Student: The target is a HEAT repeat domain-containing protein from an Anaerolineae bacterium, possibly just one domain of it.
Target sequence: MPQATMNKDIHALMIDLDDKDIKVRQRARQTLTAIGPPAVPQLINALYDPRDQIRWQSALILGHIGDGAAAPALVKILEDEALEVRWRAAESLAELECQALVPLLRALIHHPESPWLREGAHHALRILIIKSDLGELIKPILKAFDAIEPTITIPIAAATALQKLNQRDAQNVKY
Starting minibinder, 65 residues: VSLTERIKQKLAERRAQTGYASLVELLADMLFDDDDDDDGDPEERRAAVREVFQEVYDAEQRELR

In silico complex, binder last:
């Protein structure tokens, strides 16, 4: 039974996210955010917790930490059964900024038929468009959401954007 | 004053107090971080919070269309 490690400290804080006392839960969120990337693996695992409040808090903290390793899992959570979890995941993906783009684009290419994924990705991309460099990349995708057949136009626009990102990736930009 | 209206009033008060917390964060805090000021059925309170959450979400989706 190992004890007194960073993983043990993070594990105890994850348990505190379910504490009955709101101040304990809030302190645990703040502490996990301050720990940063070392907490990300356990927070990603908690995105699949059967309790919606744990999934929501994990999505929130992952967005605040800002580690792009969480982006693929957060994209999957855009299809969560709970609206509040889906919405939090979309906002957390936006907080990951450029790190969220490749996972979002891949999901839009491969699952164009998913209404919840489209809604969540749309929300995240509207926030992301604020950045000037990302704005030029993202604007054609947002236009595809407004088209007559978005299930066709969105994957095409997403694939074009991914092609442009792959060209930038060959120049040492990672997503 | 309905439970839903009391929840909307609390949301407005908390938003004014925090200034920069997102609407989603404030609503989720109300859903999961129970407020002991309300003496009603906890399940009824959670349902009312989800109703407000849905209204805000639907309004945002209409603006995005």
């Amino acid at each position: 039974m190992p004890q007194a490690t960073m993983n043990k400290d993070i594990h105890a804080l994850m348990i505190d996210l379910d504490d009955k006392d709101i101040k304990v839960r809030q302190r645990a969120r703040q502490t996990l955010t301050a720990i940063g990337p070392p907490a990300v693996p356990q927070l990603i695992n908690a995105l699949y917790d059967p309790r919606d409040q744990i999934r929501w808090q994990s999505a929130l903290i992952l967005g605040h930490i800002g580690d792009g390793a969480a982006a693929p899992a957060l994209v999957k959570i855009l299809e969560d059964e709970a609206l509040e979890v889906r919405w939090r995941a979309a906002e957390s993906l936006a907080e990951l900024e450029c790190q969220a783009l490749v996972p979002l684009l891949r999901a839009l290419i491969h699952h164009p038929e998913s209404p919840w994924l489209r809604e969540g990705a749309h929300h995240a991309l509207r926030i992301l468009i604020i950045k000037s460099d990302l704005g030029e990349l993202i604007k054609p995708i947002l236009k595809a959401f407004d088209a007559i057949e978005p299930t066709i136009t969105i994957p095409i626009a997403a694939a074009t954007a991914l092609q442009k990102l792959n060209q930038r990736d060959a120049q040492n930009v990672k997503y | 004053v309905s439970l839903t209206e009391r929840i909307k009033q609390k949301l407005a008060e908390r938003r004014a107090q925090t200034g920069y917390a997102s609407l989603v964060e404030l609503l989720a805090d109300m859903l999961f971080d129970d407020d002991d000021d309300d003496d009603g059925d906890p399940e009824e309170r959670r349902a009312a919070v989800r109703e407000v959450f849905q209204e805000v979400y639907d309004a945002e989706q209409r603006e995005l269309r």
What is the site like?

Tutor: It is a mostly helical surface, where the target's Trp56, Leu83 and Trp87 lie among charged residues such as Arg25, Asp52, Glu84 and Glu91. The binder faces it with its second and third helices. All the structures and binding effects here are model predictions, not laboratory measurements. Substitutions always refer to the binder, and each design is compared with the reference, the best so far.

Student: The first design has p.Val24Arg and p.Leu64Glu. Val24, in helix 2, rests on target Trp87, and Leu64, in helix 3, on target Arg126. What happens?

Tutor: It ranks worse, and the model cannot place it reliably. Charging two nonpolar contacts may be costly, but neither substitution can be singled out.

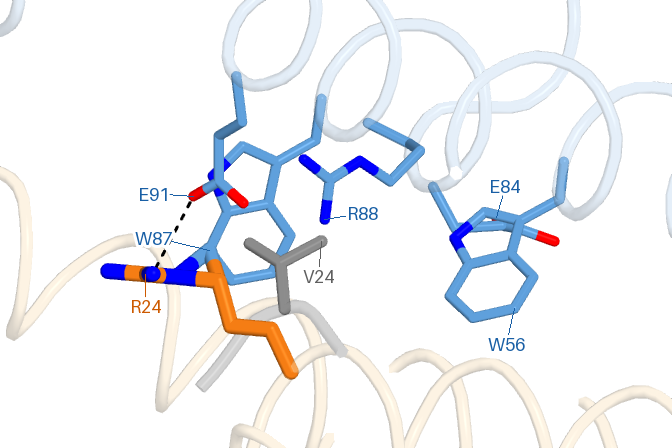
p.Val24Arg near target Trp87, Arg88 and Glu91, with the old side chain gray, the new one orange and target residues blue. Here and below, any dashes link polar atoms that lie close in one sampled model; the description keeps to bonds found in a majority of the models.

Student: What about p.Phe32Tyr? In helix 2, Phe32 lies against target Asp52, Gln53, Trp56 and Glu84, and its backbone hydrogen-bonds to Arg25.

Tutor: This ranks better and becomes the reference. Tyr32 touches target Gln53 and hydrogen-bonds to Asp52, while binder Asp33 loses its salt bridges. A polar-tipped ring plausibly suits these surroundings, though other contacts shift too, so the hydroxyl may not be the cause.

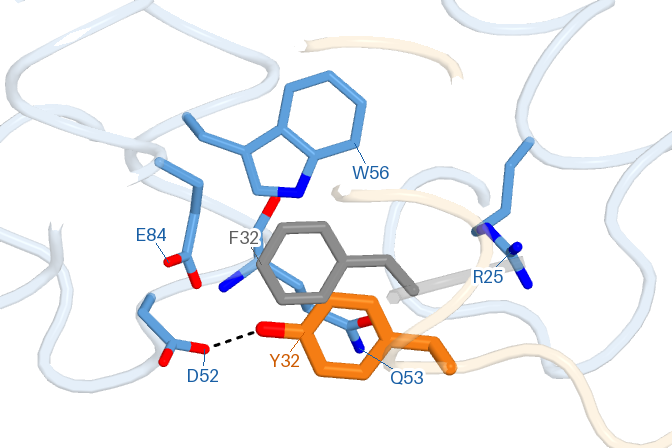
p.Phe32Tyr beside target Asp52, Gln53 and Trp56.

Student: And p.Ala28Asn, where helix 2 meets target Trp56 and Glu84?

Tutor: Far worse, with no dependable binding arrangement. Asparagine probably needs more room than this spot offers.

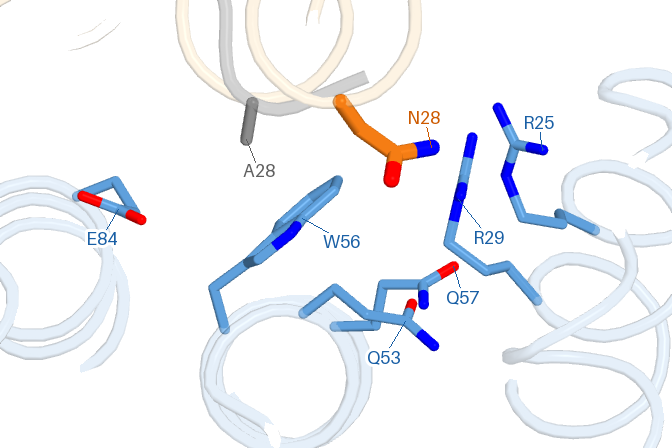
p.Ala28Asn near target Trp56 and Glu84.

Student: In helix 3, Glu60 leans on target Trp87. How does p.Glu60Asn fare?

Tutor: It ranks worse. Asn60 still touches Trp87, but binder residues 24, 28 and 29 each lose a contact. The shorter side chain may subtly reseat the binder, though the local contacts don't explain the drop.

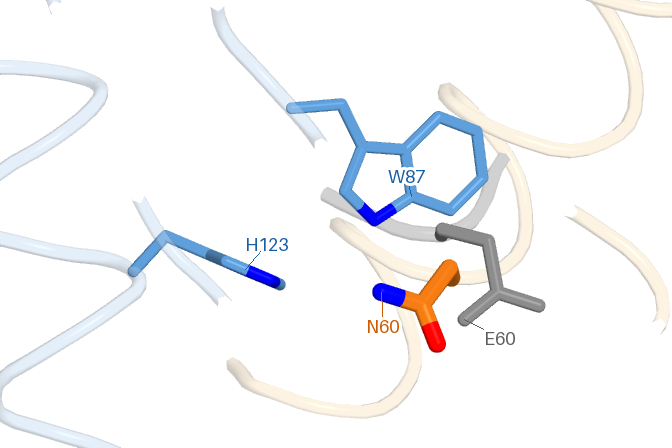
p.Glu60Asn with target Trp87 and His123.

Student: Next are p.Tyr20Phe and p.Tyr32Phe. Loop residue Tyr20 grazes target Ile22 and Gln26, while Tyr32 hydrogen-bonds to Asp52.

Tutor: The pair ranks far worse, and its placement is uncertain. Two hydroxyls go at once, so this design cannot tell us which matters.

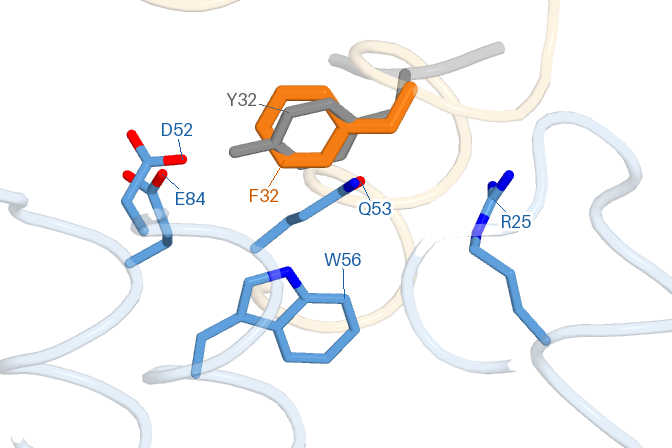
p.Tyr32Phe, overlaid on the earlier design's pose, near target Asp52 and Gln53.

Student: What of p.Val24Ser with p.Ala28Gly? Val24 contacts target Glu84, Trp87 and Arg88, and Ala28 contacts Trp56 and Glu84.

Tutor: They rank better, and both carry forward. Ser24 stays on target Trp87 and hydrogen-bonds to Glu91, as does binder Ser22. Gly28 only brushes target Trp56. Smaller side chains may let helix 2 settle more comfortably, but the credit belongs to the pair.

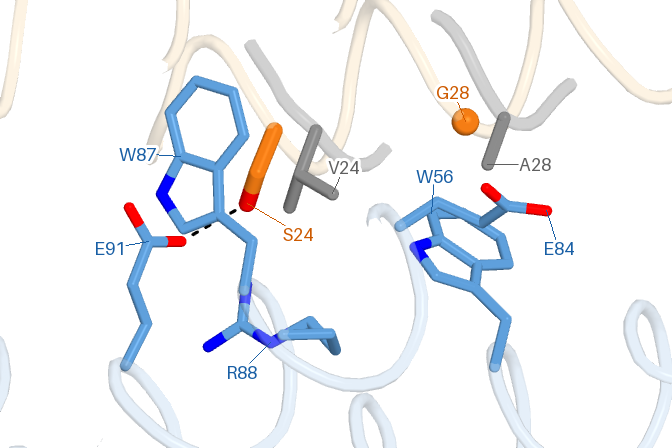
p.Val24Ser and p.Ala28Gly among target Trp56, Trp87 and Glu91.

Student: Now p.Glu25Arg and p.Leu64Tyr. Glu25, in helix 2, touches target Leu60. Leu64 touches His123 and Arg126, with a backbone hydrogen bond to the latter.

Tutor: The ranking is about level, so the reference stays. Arg25 of the binder adds contact with target Trp56 but approaches the like-charged Arg29, and Tyr64 keeps only its packing against Arg126. Gains and losses may cancel.

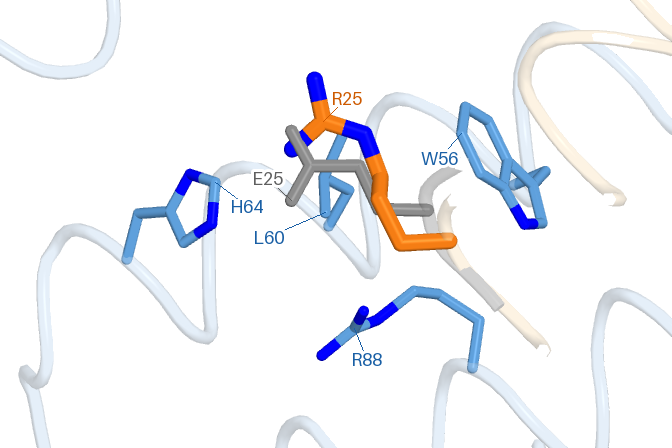
p.Glu25Arg near target Trp56 and Leu60.

Student: Then p.Leu31Met with p.Arg50Tyr? Leu31, in helix 2, touches target Glu84, and Arg50, in helix 3, forms salt bridges with Asp52 and Glu84.

Tutor: That design ranks far worse. Met31 keeps the Glu84 contact, but Tyr50 trades both salt bridges for contact with target Leu83. Losing the positive charge beside two acids is the likelier cause, though it isn't isolated.

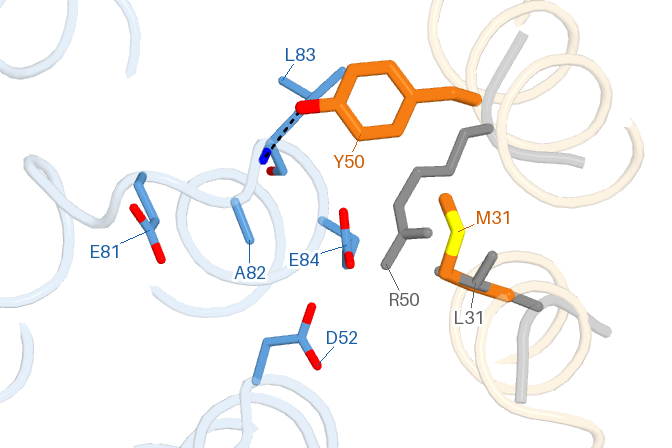
p.Arg50Tyr and p.Leu31Met near target Asp52, Leu83 and Glu84.

Student: Phe53, in helix 3, sits against target Glu84 and Trp87. What does p.Phe53Asp do?

Tutor: It ranks far worse, and no trustworthy pose emerges. Aspartate presumably gives up nonpolar packing while bringing a negative charge close to Glu84.

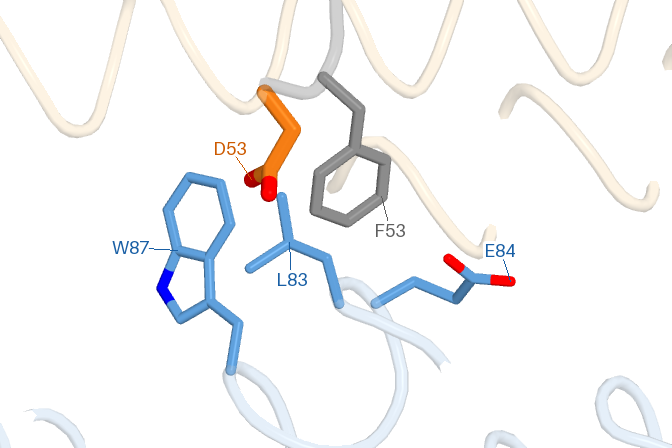
p.Phe53Asp, overlaid on the earlier design's pose, with target Leu83, Glu84 and Trp87.

Student: How about p.Tyr32Arg and p.Asp33Ser? Tyr32 now contacts target Asp52, Gln53 and Trp56 and hydrogen-bonds to Arg25 and Glu84. Asp33, in the following loop, touches Ile22.

Tutor: Together they rank far worse. Arg32 forms a salt bridge with target Asp18, but leaves Trp56 and sits near the positive Arg25. Ser33 finds no lasting partner. The new salt bridge seems a poor exchange for the ring's contacts, although Ser33 may share the blame.

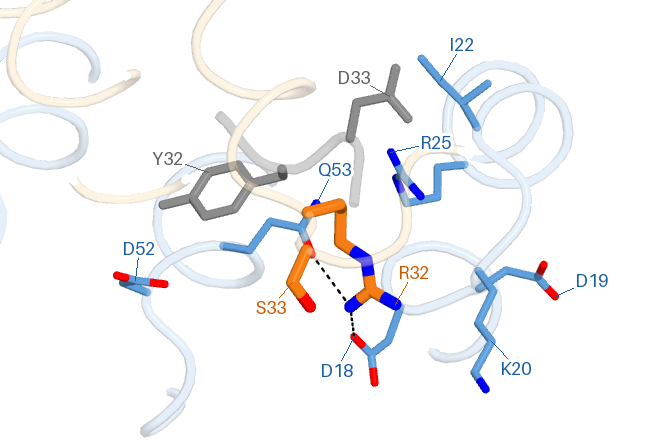
p.Tyr32Arg and p.Asp33Ser near target Asp18, Ile22 and Arg25.

Student: And p.Gln54Ser, where helix 3 touches target Leu83?

Tutor: There is no real change, and it isn't kept. Ser54 hardly reaches Leu83, suggesting that this contact contributes little.

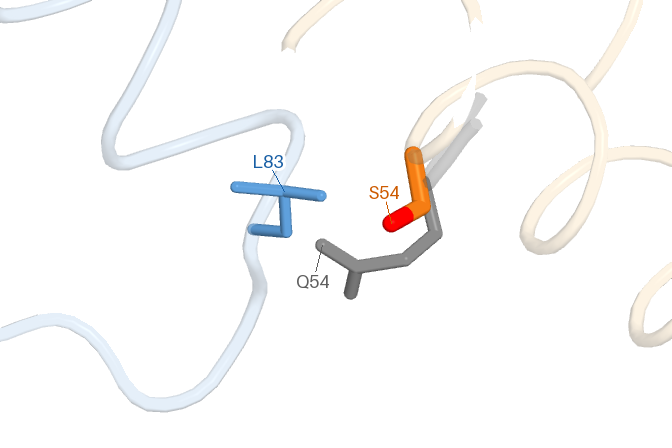
p.Gln54Ser beside target Leu83.

Student: What about p.Phe53Ile, again at the ring lying against target Glu84 and Trp87?

Tutor: It ranks better, giving a new reference. Ile53 keeps both contacts and adds target Leu83, while binder Leu23 now reaches Trp87. A compact, branched hydrophobic side chain appears to fit this patch more neatly than the ring.

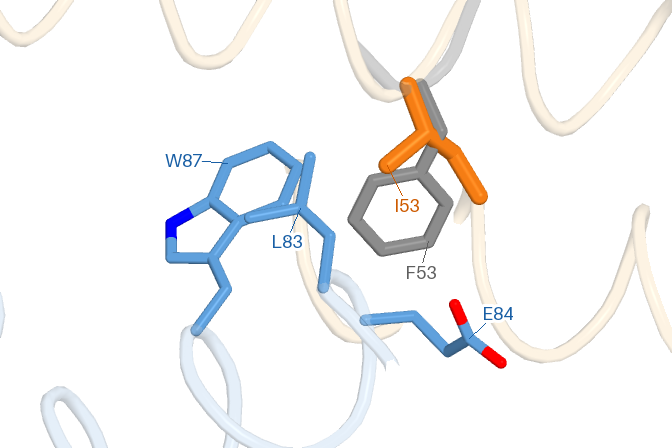
p.Phe53Ile with target Leu83, Glu84 and Trp87.

Student: Next, in helix 2, are p.Ser24Val and p.Asp29Gln. Ser24 touches target Trp87, while Asp29 hydrogen-bonds to Gln26 and forms a salt bridge with Arg29.

Tutor: The design ranks about the same and is set aside. Val24 contacts target Trp87, Arg88 and Glu91, and Gln29 merely skims Trp56. Binder Asp33 picks up salt bridges to target Arg25 and Arg29, perhaps compensating. Serine does not look essential at 24.

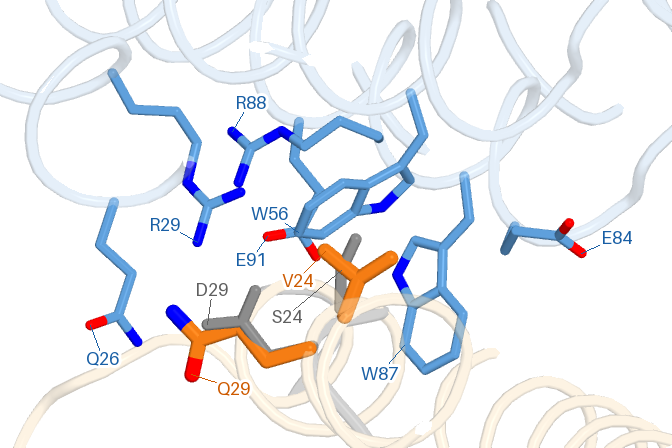
p.Ser24Val and p.Asp29Gln near target Gln26, Arg29 and Trp87.

Student: And p.Gly28Trp with p.Gln54Ser? Gly28 has only slight contact with target Trp56, and Gln54 touches Leu83.

Tutor: These rank far worse. Ser54 again just grazes Leu83. Trp28 reaches target Asp52, Gln53, Trp56 and Glu84, but binder Leu23, Leu31 and Tyr32 each lose a contact. Since p.Gln54Ser alone was neutral earlier, the tryptophan is the likely culprit, wedging its neighbours away.

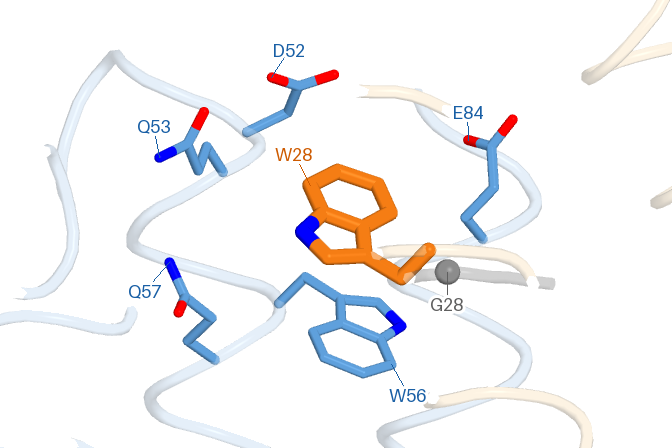
p.Gly28Trp among target Asp52, Gln53, Trp56 and Glu84.

Student: What about p.Ser22Asn and p.Leu64Gln? Loop residue Ser22 hydrogen-bonds to target Arg88 and Glu91, and Leu64 touches His123 and Arg126.

Tutor: They rank level with the reference, which stands. Asn22 makes the same hydrogen bonds, and Gln64 retains Arg126. Either small polar residue seems adequate at 22.

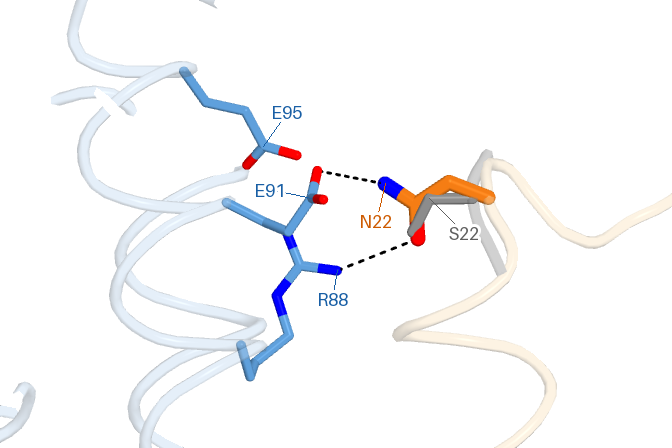
p.Ser22Asn with target Arg88 and Glu91.

Student: Glu25 rests against target Leu60. What comes of p.Glu25Leu?

Tutor: The ranking holds steady, so Glu25 stays. Leu25 touches target Trp56 as well as Leu60, while binder Ser22 loses its bond to Arg88. Extra nonpolar contact here apparently brings no net gain.

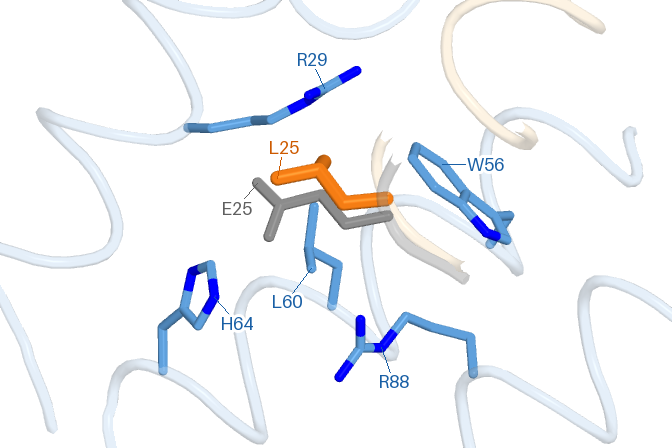
p.Glu25Leu near target Trp56 and Leu60.

Student: Then p.Leu27Val and p.Asp35Glu? Leu27, in helix 2, contacts target Trp87, and loop residue Asp35 is just within reach of Lys20.

Tutor: It is roughly a tie, and neither is adopted. Val27 still meets Trp87, and Glu35 remains marginal. Both substitutions preserve the chemistry, which probably explains the tolerance.

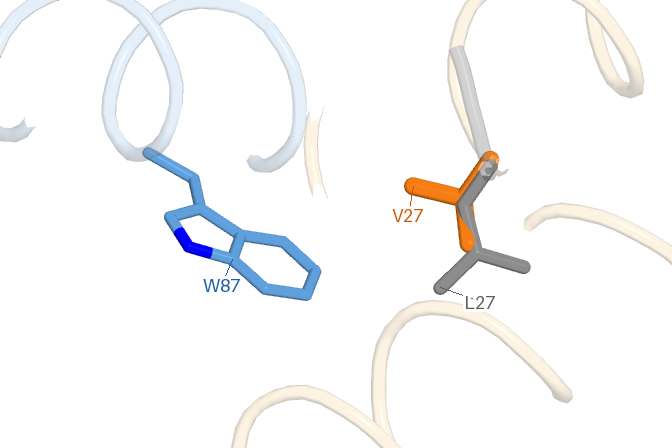
p.Leu27Val beside target Trp87.

Student: How do p.Leu23Ala and p.Ile53Phe fare? Leu23, in helix 2, touches target Trp87, and Ile53 touches Leu83, Glu84 and Trp87.

Tutor: They rank far worse. Ala23 has no persistent contact, Phe53 misses target Leu83, and binder Leu27 comes off Trp87. Phenylalanine already ranked below isoleucine, and trimming Leu23 may further weaken the nonpolar cluster around Trp87.

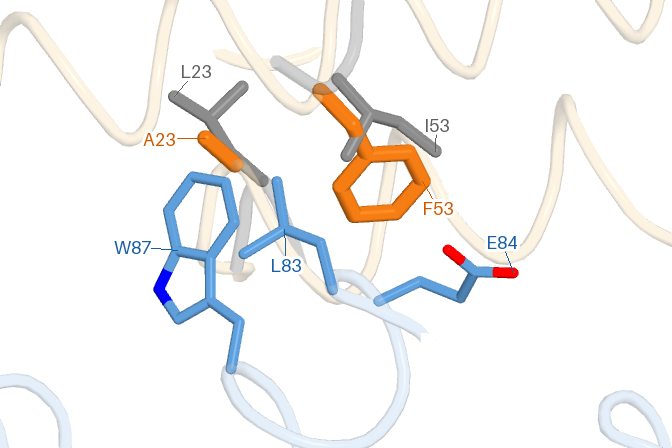
p.Ile53Phe and p.Leu23Ala with target Leu83, Glu84 and Trp87.

Student: And p.Tyr32Phe alone? Tyr32 now hydrogen-bonds to target Asp52 and Glu84 and, through its backbone, Arg25. It also lies against Gln53 and Trp56.

Tutor: It ranks about the same, so Tyr32 stays. Phe32 keeps the backbone bond and its packing with Asp52, Gln53 and Trp56. The hydroxyl looks dispensable here, despite tyrosine's early advantage. The earlier drop with two phenylalanines may therefore reflect p.Tyr20Phe or the different surrounding sequence.

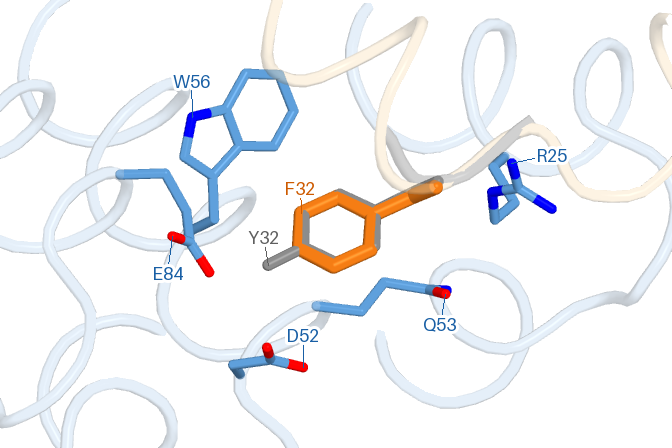
p.Tyr32Phe with target Arg25, Asp52, Gln53, Trp56 and Glu84.

Student: Which design is best overall?

Tutor: The one carrying p.Val24Ser, p.Ala28Gly, p.Phe32Tyr and p.Phe53Ile. It ranks far better than the start, with a confidently predicted interface.
Final sequence: VSLTERIKQKLAERRAQTGYASLSELLGDMLYDDDDDDDGDPEERRAAVREVIQEVYDAEQRELR

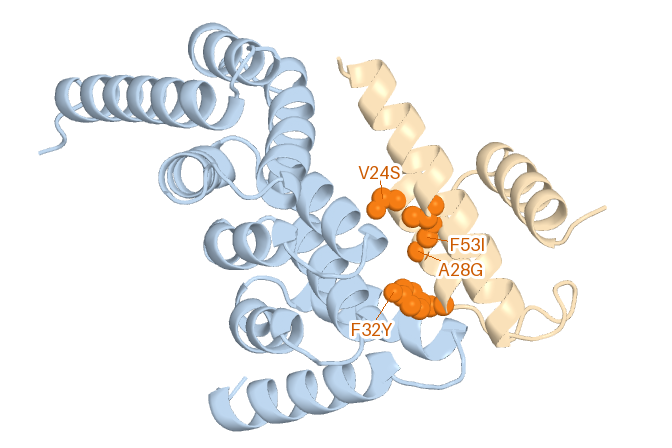
The whole final complex, with the target pale blue, the binder pale orange and side chains that differ from the start as orange spheres.

Student: So what does this target want from a binder?

Tutor: The predictions favor nonpolar packing around target Leu83 and Trp87, supplied by binder Ile53, Leu23, Leu27 and Tyr57. They favor a tiny residue at 28 and an aromatic ring at 32, both beside target Trp56. Binder Arg50 appears valuable opposite target Asp52 and Glu84, and glutamate is preferred over asparagine at 60. Serine or asparagine at 22 can hydrogen-bond to target Arg88 and Glu91, and serine or valine fits at 24. Positions 25, 54 and 64 look more forgiving.

The predictions argue against bulk at 28 and an acid at 53 and, less cleanly because those substitutions came in pairs, against arginine at 24 or 32, or losing the positive charge at 50.